The target was a bacterial BrnT family toxin: MPYKVKHGISFEEAQTVFYDNNALLIADPEHSNKNDNRFVMLGLSFNLRLLVVCHCYREGDIIRIISARKATKTEGKQYGGQL

The starting binder was a nanobody, numbered sequentially along its chain: EVQLVESGGGLVQPGGSLRLSCAASGFTFSVYAMSWVRQAPGKGLEWIGFINVGGNTNYNPSLKSLVTISRDNSKNTLYLQMNSLRAEDTATYYCAKGGFIILGGGNLGMPGYWGQGTTVTVSS

This is the structural model for those sequences.
């Protein structure tokens, strides 16, 4: 799946969210495709921005990032790390 | 290799309490958020809550009054205290590496590292 550049978040910055040990993984099975389970990672990037990163997993452990955007204030309240 | 081993499940009477443990190995436990999820027979996965590195917790609102998540970094162990148990709390309980929320119902493949689960049965 190609990465959708939206809201000015580069693919490289979006990748850095996956190094946040306090990031929150959100699954929505009712809206996932049978062959393409989609997840959301809510976490801090290396630029210290709280991002929502939509992704899926291929062949078990390979992450494919679909899109990224800044978290809303309400979404930020779910994040358990320090902001 | 990452391993998560849940224990402490069993049969408990309605109104009772139970403390589940999750022994972690193969990674630096103290620097990761950790989660509990459960699956009742014939139902989808339901998130219970998570605890971050700093000890702050986030709970499923429907379970918040019944559960407490804690961790002991010196023992690499995650805990789930459950009180006032009801028949509907009968489920297999899993711990997971990382913070985790499941929206809605249904089955999905779970990425990352999960334990094999421990079964809690709440019955007279």
């Amino acid at each position: 799946m190609p990465y959708k550049v939206k809201h000015g978040i580069s693919f490289e910055e979006a990748q850095t969210v996956f190094y946040d040990n306090n990031a929150l993984l959100i699954a929505d099975p009712e809206h996932s495709n049978k062959n393409d389970n989609r997840f959301v990672m809510l976490g801090l990037s290396f630029n210290l921005r709280l991002l929502v990163v939509c992704h899926c997993y291929r062949e078990g452990d390979i992450i494919r990032i679909i899109s990224a955007r800044k978290a809303t204030k309400t979404e930020g309240k779910q994040y358990g790390g320090q902001l | 290799e990452v391993q998560l081993v849940e224990s402490g499940g069993g049969l408990v009477q309605p109104g009772g309490s139970l403390r589940l443990s999750c022994a972690a190995s193969g990674f630096t436990f103290s620097v990761y958020a950790m989660s509990w999820v459960r699956q009742a027979p014939g139902k989808g996965l339901e998130w219970i809550g998570f605890i971050n590195v700093g000890g702050n917790t986030n709970y499923n609102p429907s379970l918040k009054s019944l559960v407490t998540i804690s961790r002991d970094n010196s023992k690499n162990t995650l805990y789930l205290q459950m009180n006032s148990l009801r028949a509907e709390d009968t489920a297999t309980y899993y711990c997971a590496k990382g913070g985790f929320i499941i929206l809605g119902g249904g089955n999905l493949g779970m990425p990352g590292y999960w334990g094999q689960g421990t079964t809690v049965t709440v019955s007279s």

All structures and changes in binding were predicted by computation rather than measured.

## Trial 1: CDR1 and CDR3

With Y32K+I101Y+L103H+G105L, the binder was predicted to bind less readily than the starting design, which remained the reference. Binder I101 had formed backbone hydrogen bonds with target L25 and A27, and binder L103 with A27, while both rested against target I26. The variant could not be placed reliably; polar rings may have suited this hydrophobic strand poorly.

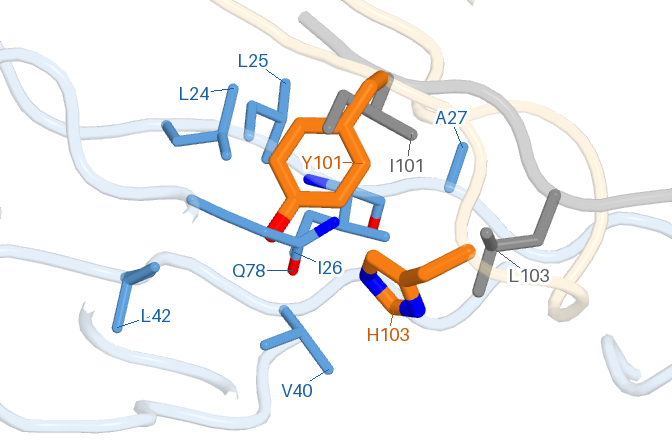
L103H and I101Y overlaid on the reference pose, with old side chains gray, new ones orange and target residues, including L25, I26 and A27, blue. The close-ups each come from a single predicted structure, whose polar contacts are dashed; some don't hold up in repeat predictions, and the text doesn't count them.

## Trial 2: Position 31 and the CDR3 glycines

The V31S+G104P+G106F+G109K variant was predicted to bind far better and became the reference. Binder G106 had only grazed target P29, whereas F106 lay against A27, D28, P29 and F39. Binder S31 kept the backbone hydrogen bond to target N21, and binder P104 and K109 made little contact. Nearby, binder I102 and M110 gained target A27, L103 lost target I26, and L108 exchanged target A27 and F39 for N37. An aromatic ring covering a largely nonpolar patch was the likeliest explanation, although no swap was isolated.

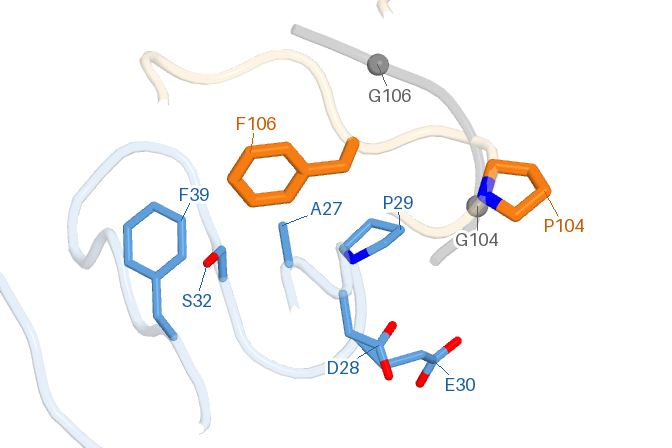
G106F and G104P beside target A27, D28, P29 and F39.

## Trial 3: Along CDR3

For I101Y+F106Q+M110I+P111F, modelled binding was far looser than for the reference. Binder F106, M110 and P111 had all touched target F39, and binder I101 had paired with the target strand. No dependable complex emerged, so disruption of this hydrophobic cluster remained an inference.

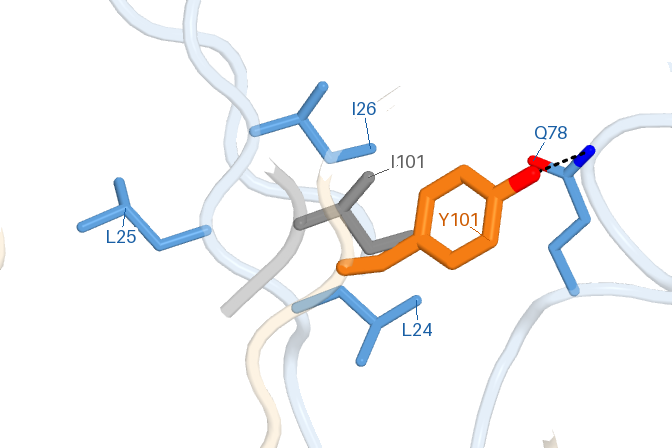
I101Y beside target L24, L25, I26 and Q78.

## Trial 4: Across the three loops

Predicted affinity for Y32T+V53R+G99V+F100L was severely compromised. Binder Y32 and V53 had leaned on target N21 and N22, respectively, while binder G99 and F100 engaged target L25. The new arrangement was uncertain, but the swaps may have removed useful aromatic surface while crowding positions 53 and 99.

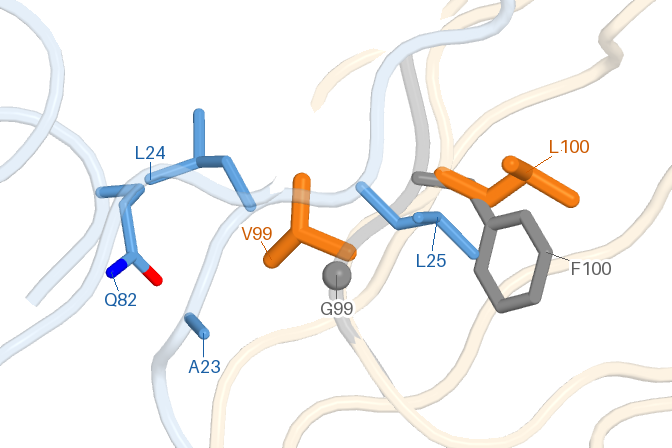
G99V and F100L beside target A23, L24 and L25.

## Trial 5: Position 50 and CDR3

Carrying F50N+G99I+K109M+P111Y, the binder was expected to bind far less readily. Binder F50 had covered target L24, and binder P111 had nestled against target L25, F39 and Y57. Polar asparagine and bulky tyrosine plausibly fitted these sites badly, though no trustworthy structure was available to show it.

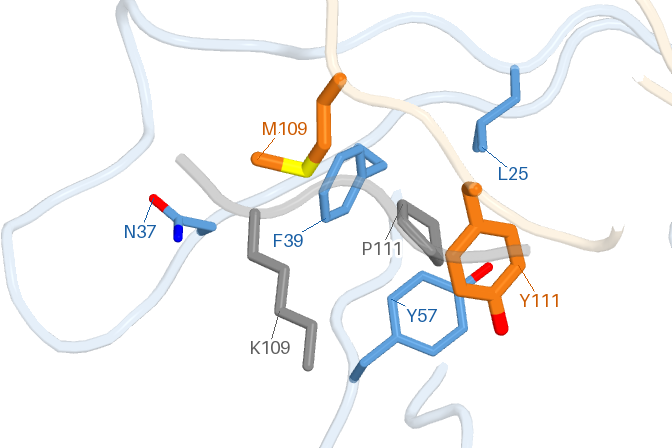
P111Y and K109M beside target L25, N37, F39 and Y57.

## Trial 6: Positions 33 and 106

The A33G+F106G variant bound far worse in the prediction, with no settled placement. Binder A33 had shared a backbone hydrogen bond with target N21, which flexible glycine might have destabilized. F106G also removed the ring lying over target P29 and F39.

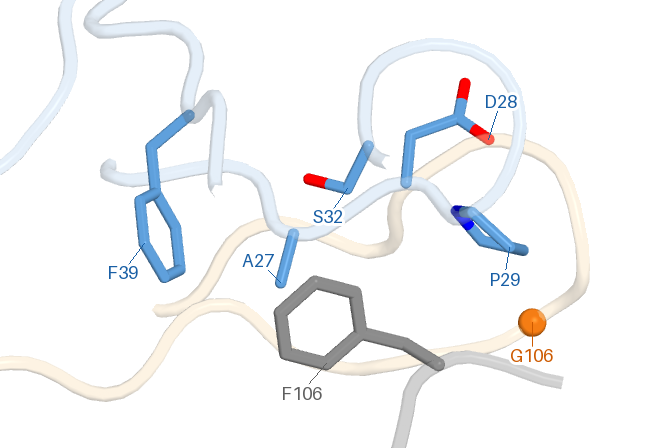
F106G overlaid on the reference pose, with target A27, D28, P29 and F39.

## Trial 7: Positions 50 and 111

For F50R+P111R, computed binding was far looser. Both swaps put long, charged side chains where the binder had met hydrophobic target residues, L24 at the first site and L25, F39 and Y57 at the second. Burying charge is costly and offered a likely reason, although the new contacts were unresolved.

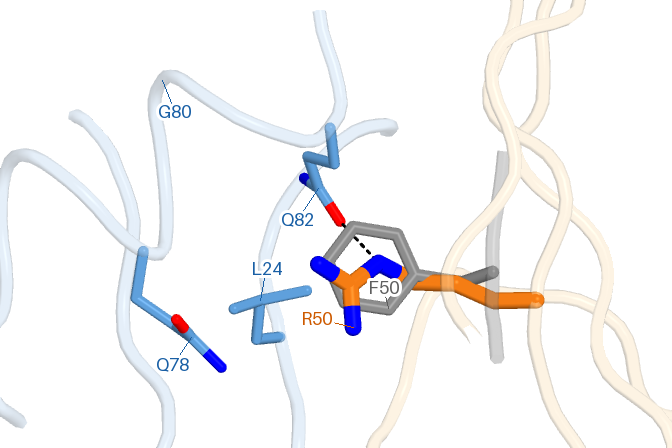
F50R beside target L24, Q78, G80 and Q82.

## Trial 8: Positions 106 and 108

Predicted affinity for F106G+L108V fell sharply. The binder lost its ring over target P29 and F39, and its side chain facing target N37 was shortened. Reduced coverage was a reasonable inference, but the variant had no reliable docking position.

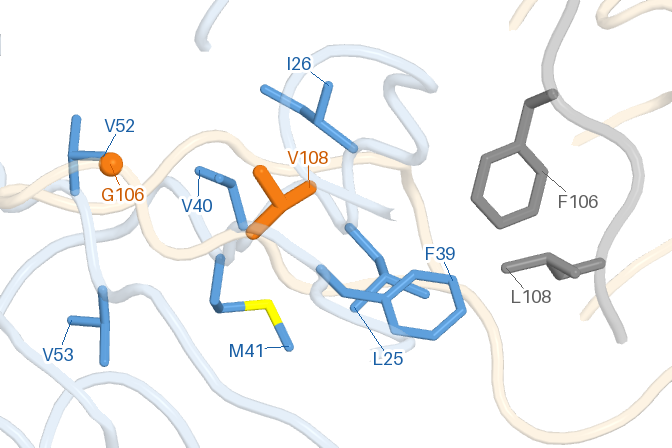
F106G and L108V overlaid on the reference pose, with target L25, I26, F39 and M41.

## Trial 9: Positions 106 and 109

With F106K+K109N, the binder was predicted to bind less readily. Binder K106 merely brushed target P29, giving up the phenylalanine's broad contact, while N109 stayed as marginal to target F39 as K109 had been. Binder I102 lost target A27, and I101 gained target L24. The contacts pointed to the missing ring, without excluding an effect of K109N.

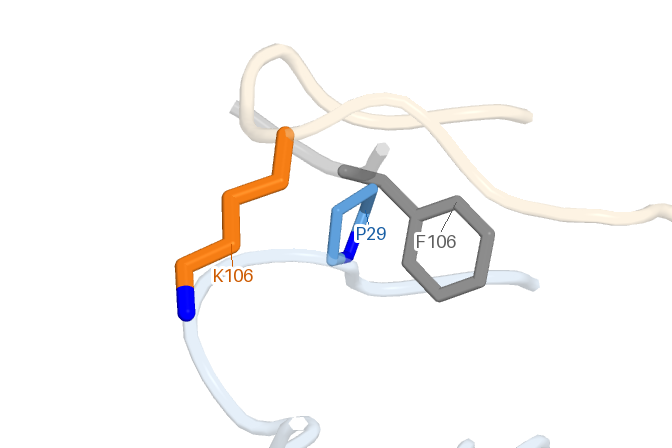
F106K beside target P29, with the earlier binder overlaid on the new pose.

## Trial 10: Position 50 and central CDR3

The F50R+P104G+F106G+K109A variant was expected to bind far worse, and its orientation was uncertain. Binder P104 and K109 had scarcely met the target. Losing the rings of binder F50, against target L24, and F106, against target P29 and F39, therefore seemed the more direct cause.

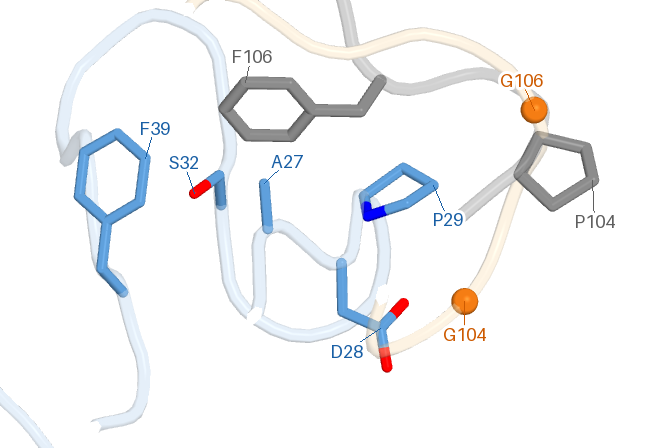
F106G and P104G overlaid on the reference pose, with target A27, D28, P29 and F39.

## Trial 11: Position 58 and CDR3

For N58T+F100Y+I101H+K109N, modelled binding was much looser. Binder N58 and K109 were peripheral in this reference, whereas F100 rested on target L25 and I101 on target I26 and Q78. Added polarity along the strand may have been unfavorable, but no credible complex was obtained.

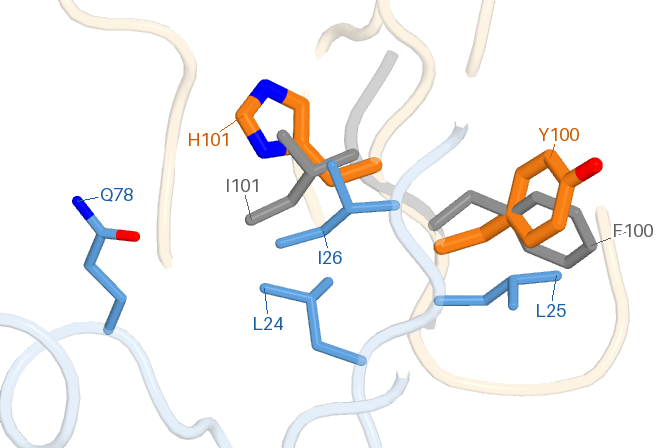
I101H and F100Y beside target L24, L25, I26 and Q78.

## Trial 12: Positions 33 and 111

Computed affinity for A33L+P111V was greatly reduced, leaving the contacts undefined. The backbone bond between binder A33 and target N21 may have left little room for leucine. Valine also lacked the rigid ring that binder P111 had presented to target L25, F39 and Y57.

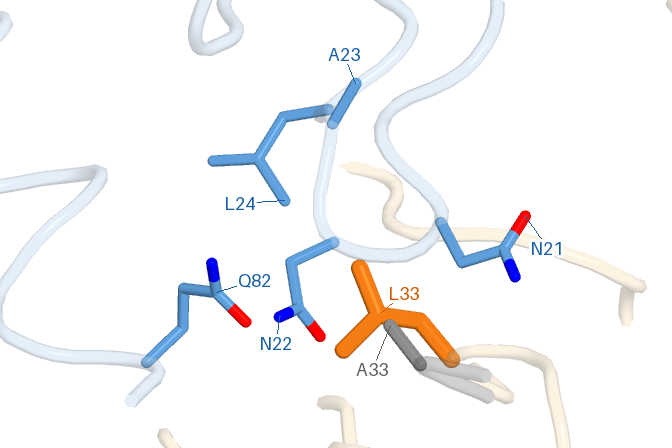
A33L beside target N21, N22, A23 and L24.

## Trial 13: Position 32 and early CDR3

Carrying Y32V+G99S+F100W+I102M, the binder was predicted to bind far less readily. Binder Y32 had touched target N21, G99 and F100 had engaged target L25, and I102 had met target A27. Larger residues at 99 and 100 might have disturbed strand pairing, although the model was too uncertain to tell.

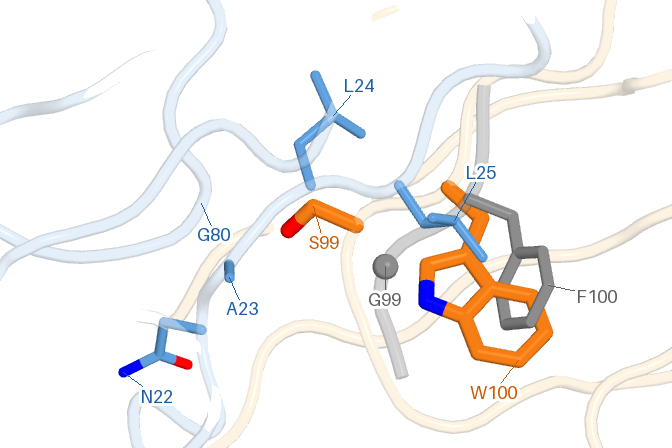
G99S and F100W beside target N22, A23, L24 and L25.

## Trial 14: Positions 53 and 108

The V53T+L108Y variant was predicted to bind better and became the reference. Binder T53, similar in shape to valine but bearing a hydroxyl, kept the existing contacts with target N22 and added a hydrogen bond to it. Binder Y108 retained the leucine's contact with target N37 and also reached S32, N33 and K34. Both swaps appeared to suit these polar target loops, and their contributions could not be separated.

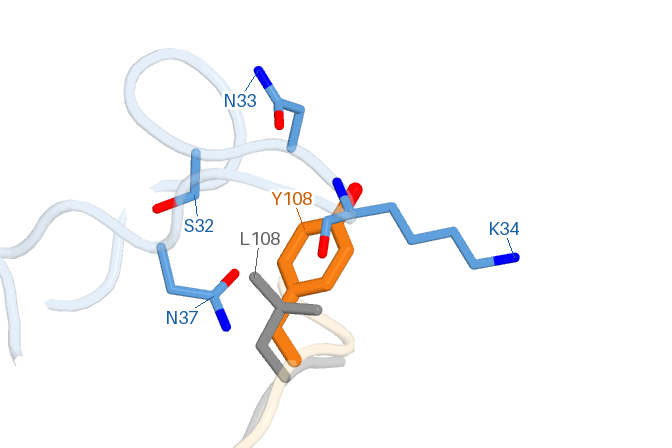
L108Y beside target S32, N33, K34 and N37.

## Trial 15: CDR2 and central CDR3

For N52H+N58Q+F106Y+Y108M, modelled binding was about as tight as for the reference, which was retained. Binder H52 settled against target N22 and G81, and binder Y106 preserved the ring contacts while hydrogen bonding to target N37. Binder K109 and M110 also gained contacts with target N37 and F39, respectively. However, binder Q58 lost the hydrogen bond to target Q78, and M108 no longer reached target N33 or K34. Gains and losses may have cancelled.

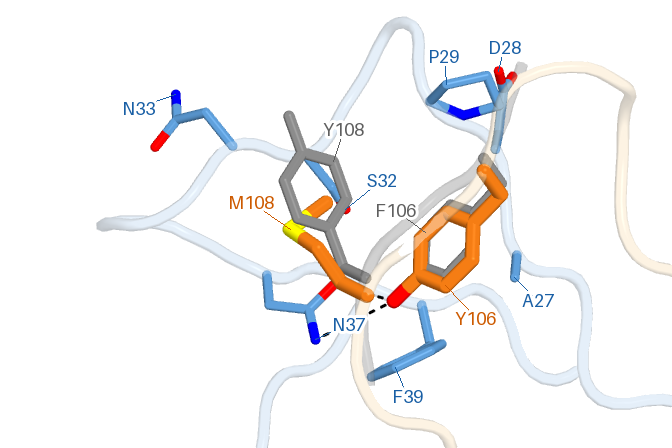
F106Y and Y108M beside target P29, S32, N37 and F39.

## Trial 16: Positions 99 and 108

Predicted affinity for G99F+Y108F was severely compromised. Binder F99 kept the backbone bond to target L25 and added contact with N22, A23, L24 and G80, yet binder A33 and T53 lost their hydrogen bonds to target N21 and N22. Binder F108, lacking the hydroxyl, lost target N33 and K34. The ring at 99 may have wedged the neighboring loops away, suggesting that added contact can cost more than it provides.

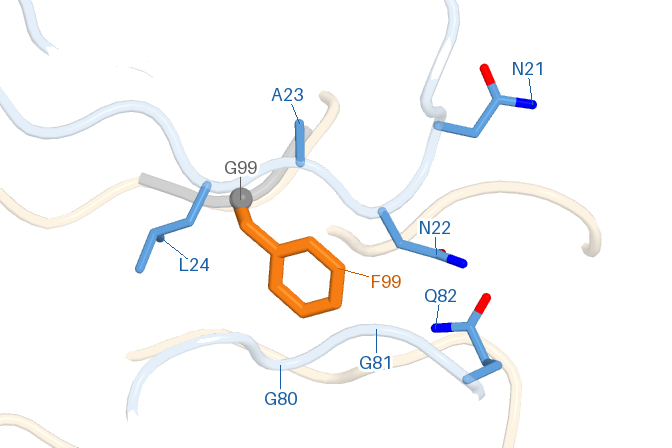
G99F beside target N21, N22, A23, L24 and G80.

## Trial 17: Position 56 and CDR3

With N56I+G99F+F106G+M110P, the binder was expected to bind far less readily and could not be positioned with confidence. Binder N56 had made no lasting contact, but G99 had bonded to target L25, and F106 and M110 had touched target A27. Crowding, ring loss and a proline-constrained backbone could each have contributed.

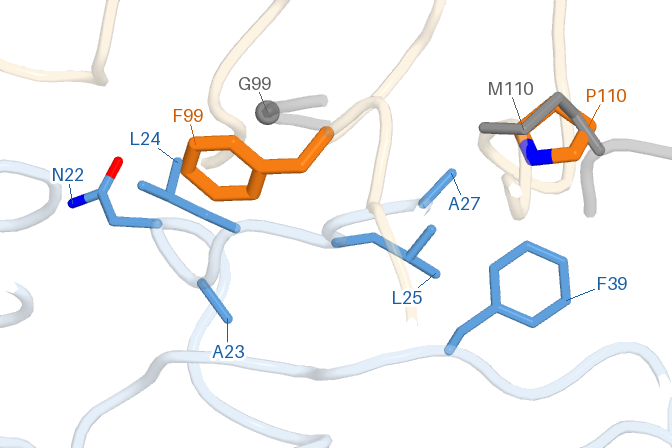
G99F and M110P overlaid on the reference pose, with target L24, L25, A27 and F39.

## Trial 18: Positions 58 and 104

The N58S+P104L variant was predicted to bind worse. Binder N58 had hydrogen bonded to the backbone of target Q78, whereas S58, perhaps too short, made no stable contact. Binder L104 only skimmed target P29, as proline had, and so offered no evident compensation.

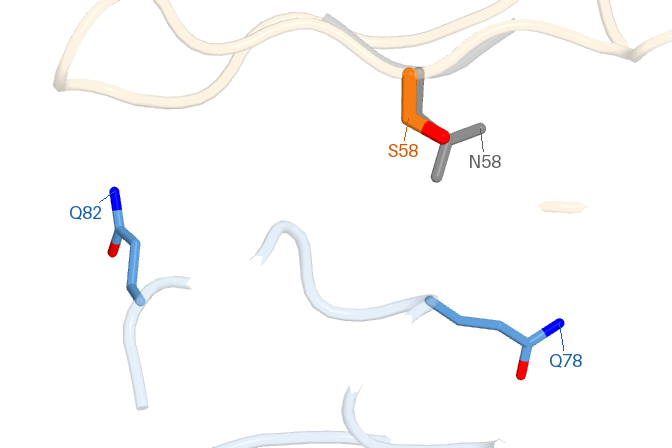
N58S beside target Q78 and Q82.

## The final design and the target's preferences

The best design carried V31S+V53T+G104P+G106F+L108Y+G109K, from trials 2 and 14, and was predicted to bind far better than the start, with a confidently modelled interface.

Its sequence was: EVQLVESGGGLVQPGGSLRLSCAASGFTFSSYAMSWVRQAPGKGLEWIGFINTGGNTNYNPSLKSLVTISRDNSKNTLYLQMNSLRAEDTATYYCAKGGFIILPGFNYKMPGYWGQGTTVTVSS

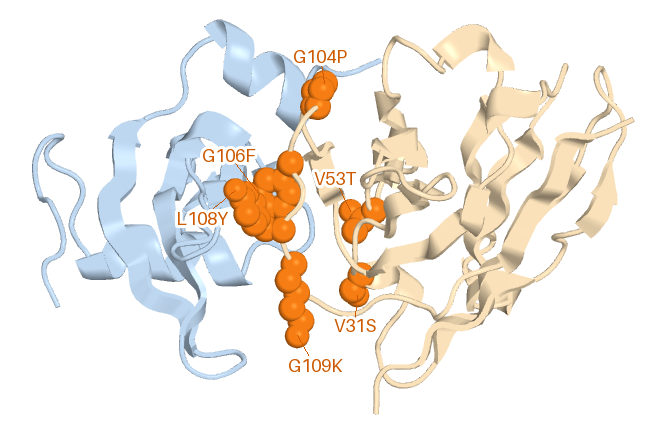
The final complex, with the target pale blue, the binder pale orange and side chains differing from the start as orange spheres.

The predictions favored a binder whose G99, I101 and L103 paired through the backbone with target L25 and A27, surrounded by hydrophobic side chains: binder F50 on target L24, F100 on L25, I101 on I26, and P111 against L25, F39 and Y57. They also favored an aromatic ring at binder 106, phenylalanine or possibly tyrosine, over target A27 to P29 and F39. At the polar margins, the preferred design set binder S31, Y32 and A33 against target N21, T53 against N22, N58 against the Q78 backbone, and Y108 along S32 to K34 and N37.

The predictions disfavored variants that enlarged binder G99, replaced A33 or P111, removed the ring at 106, or put polar or charged residues at 50 or 101. Because every swap was made in combination, these preferences were inferred from recurring patterns rather than established residue by residue.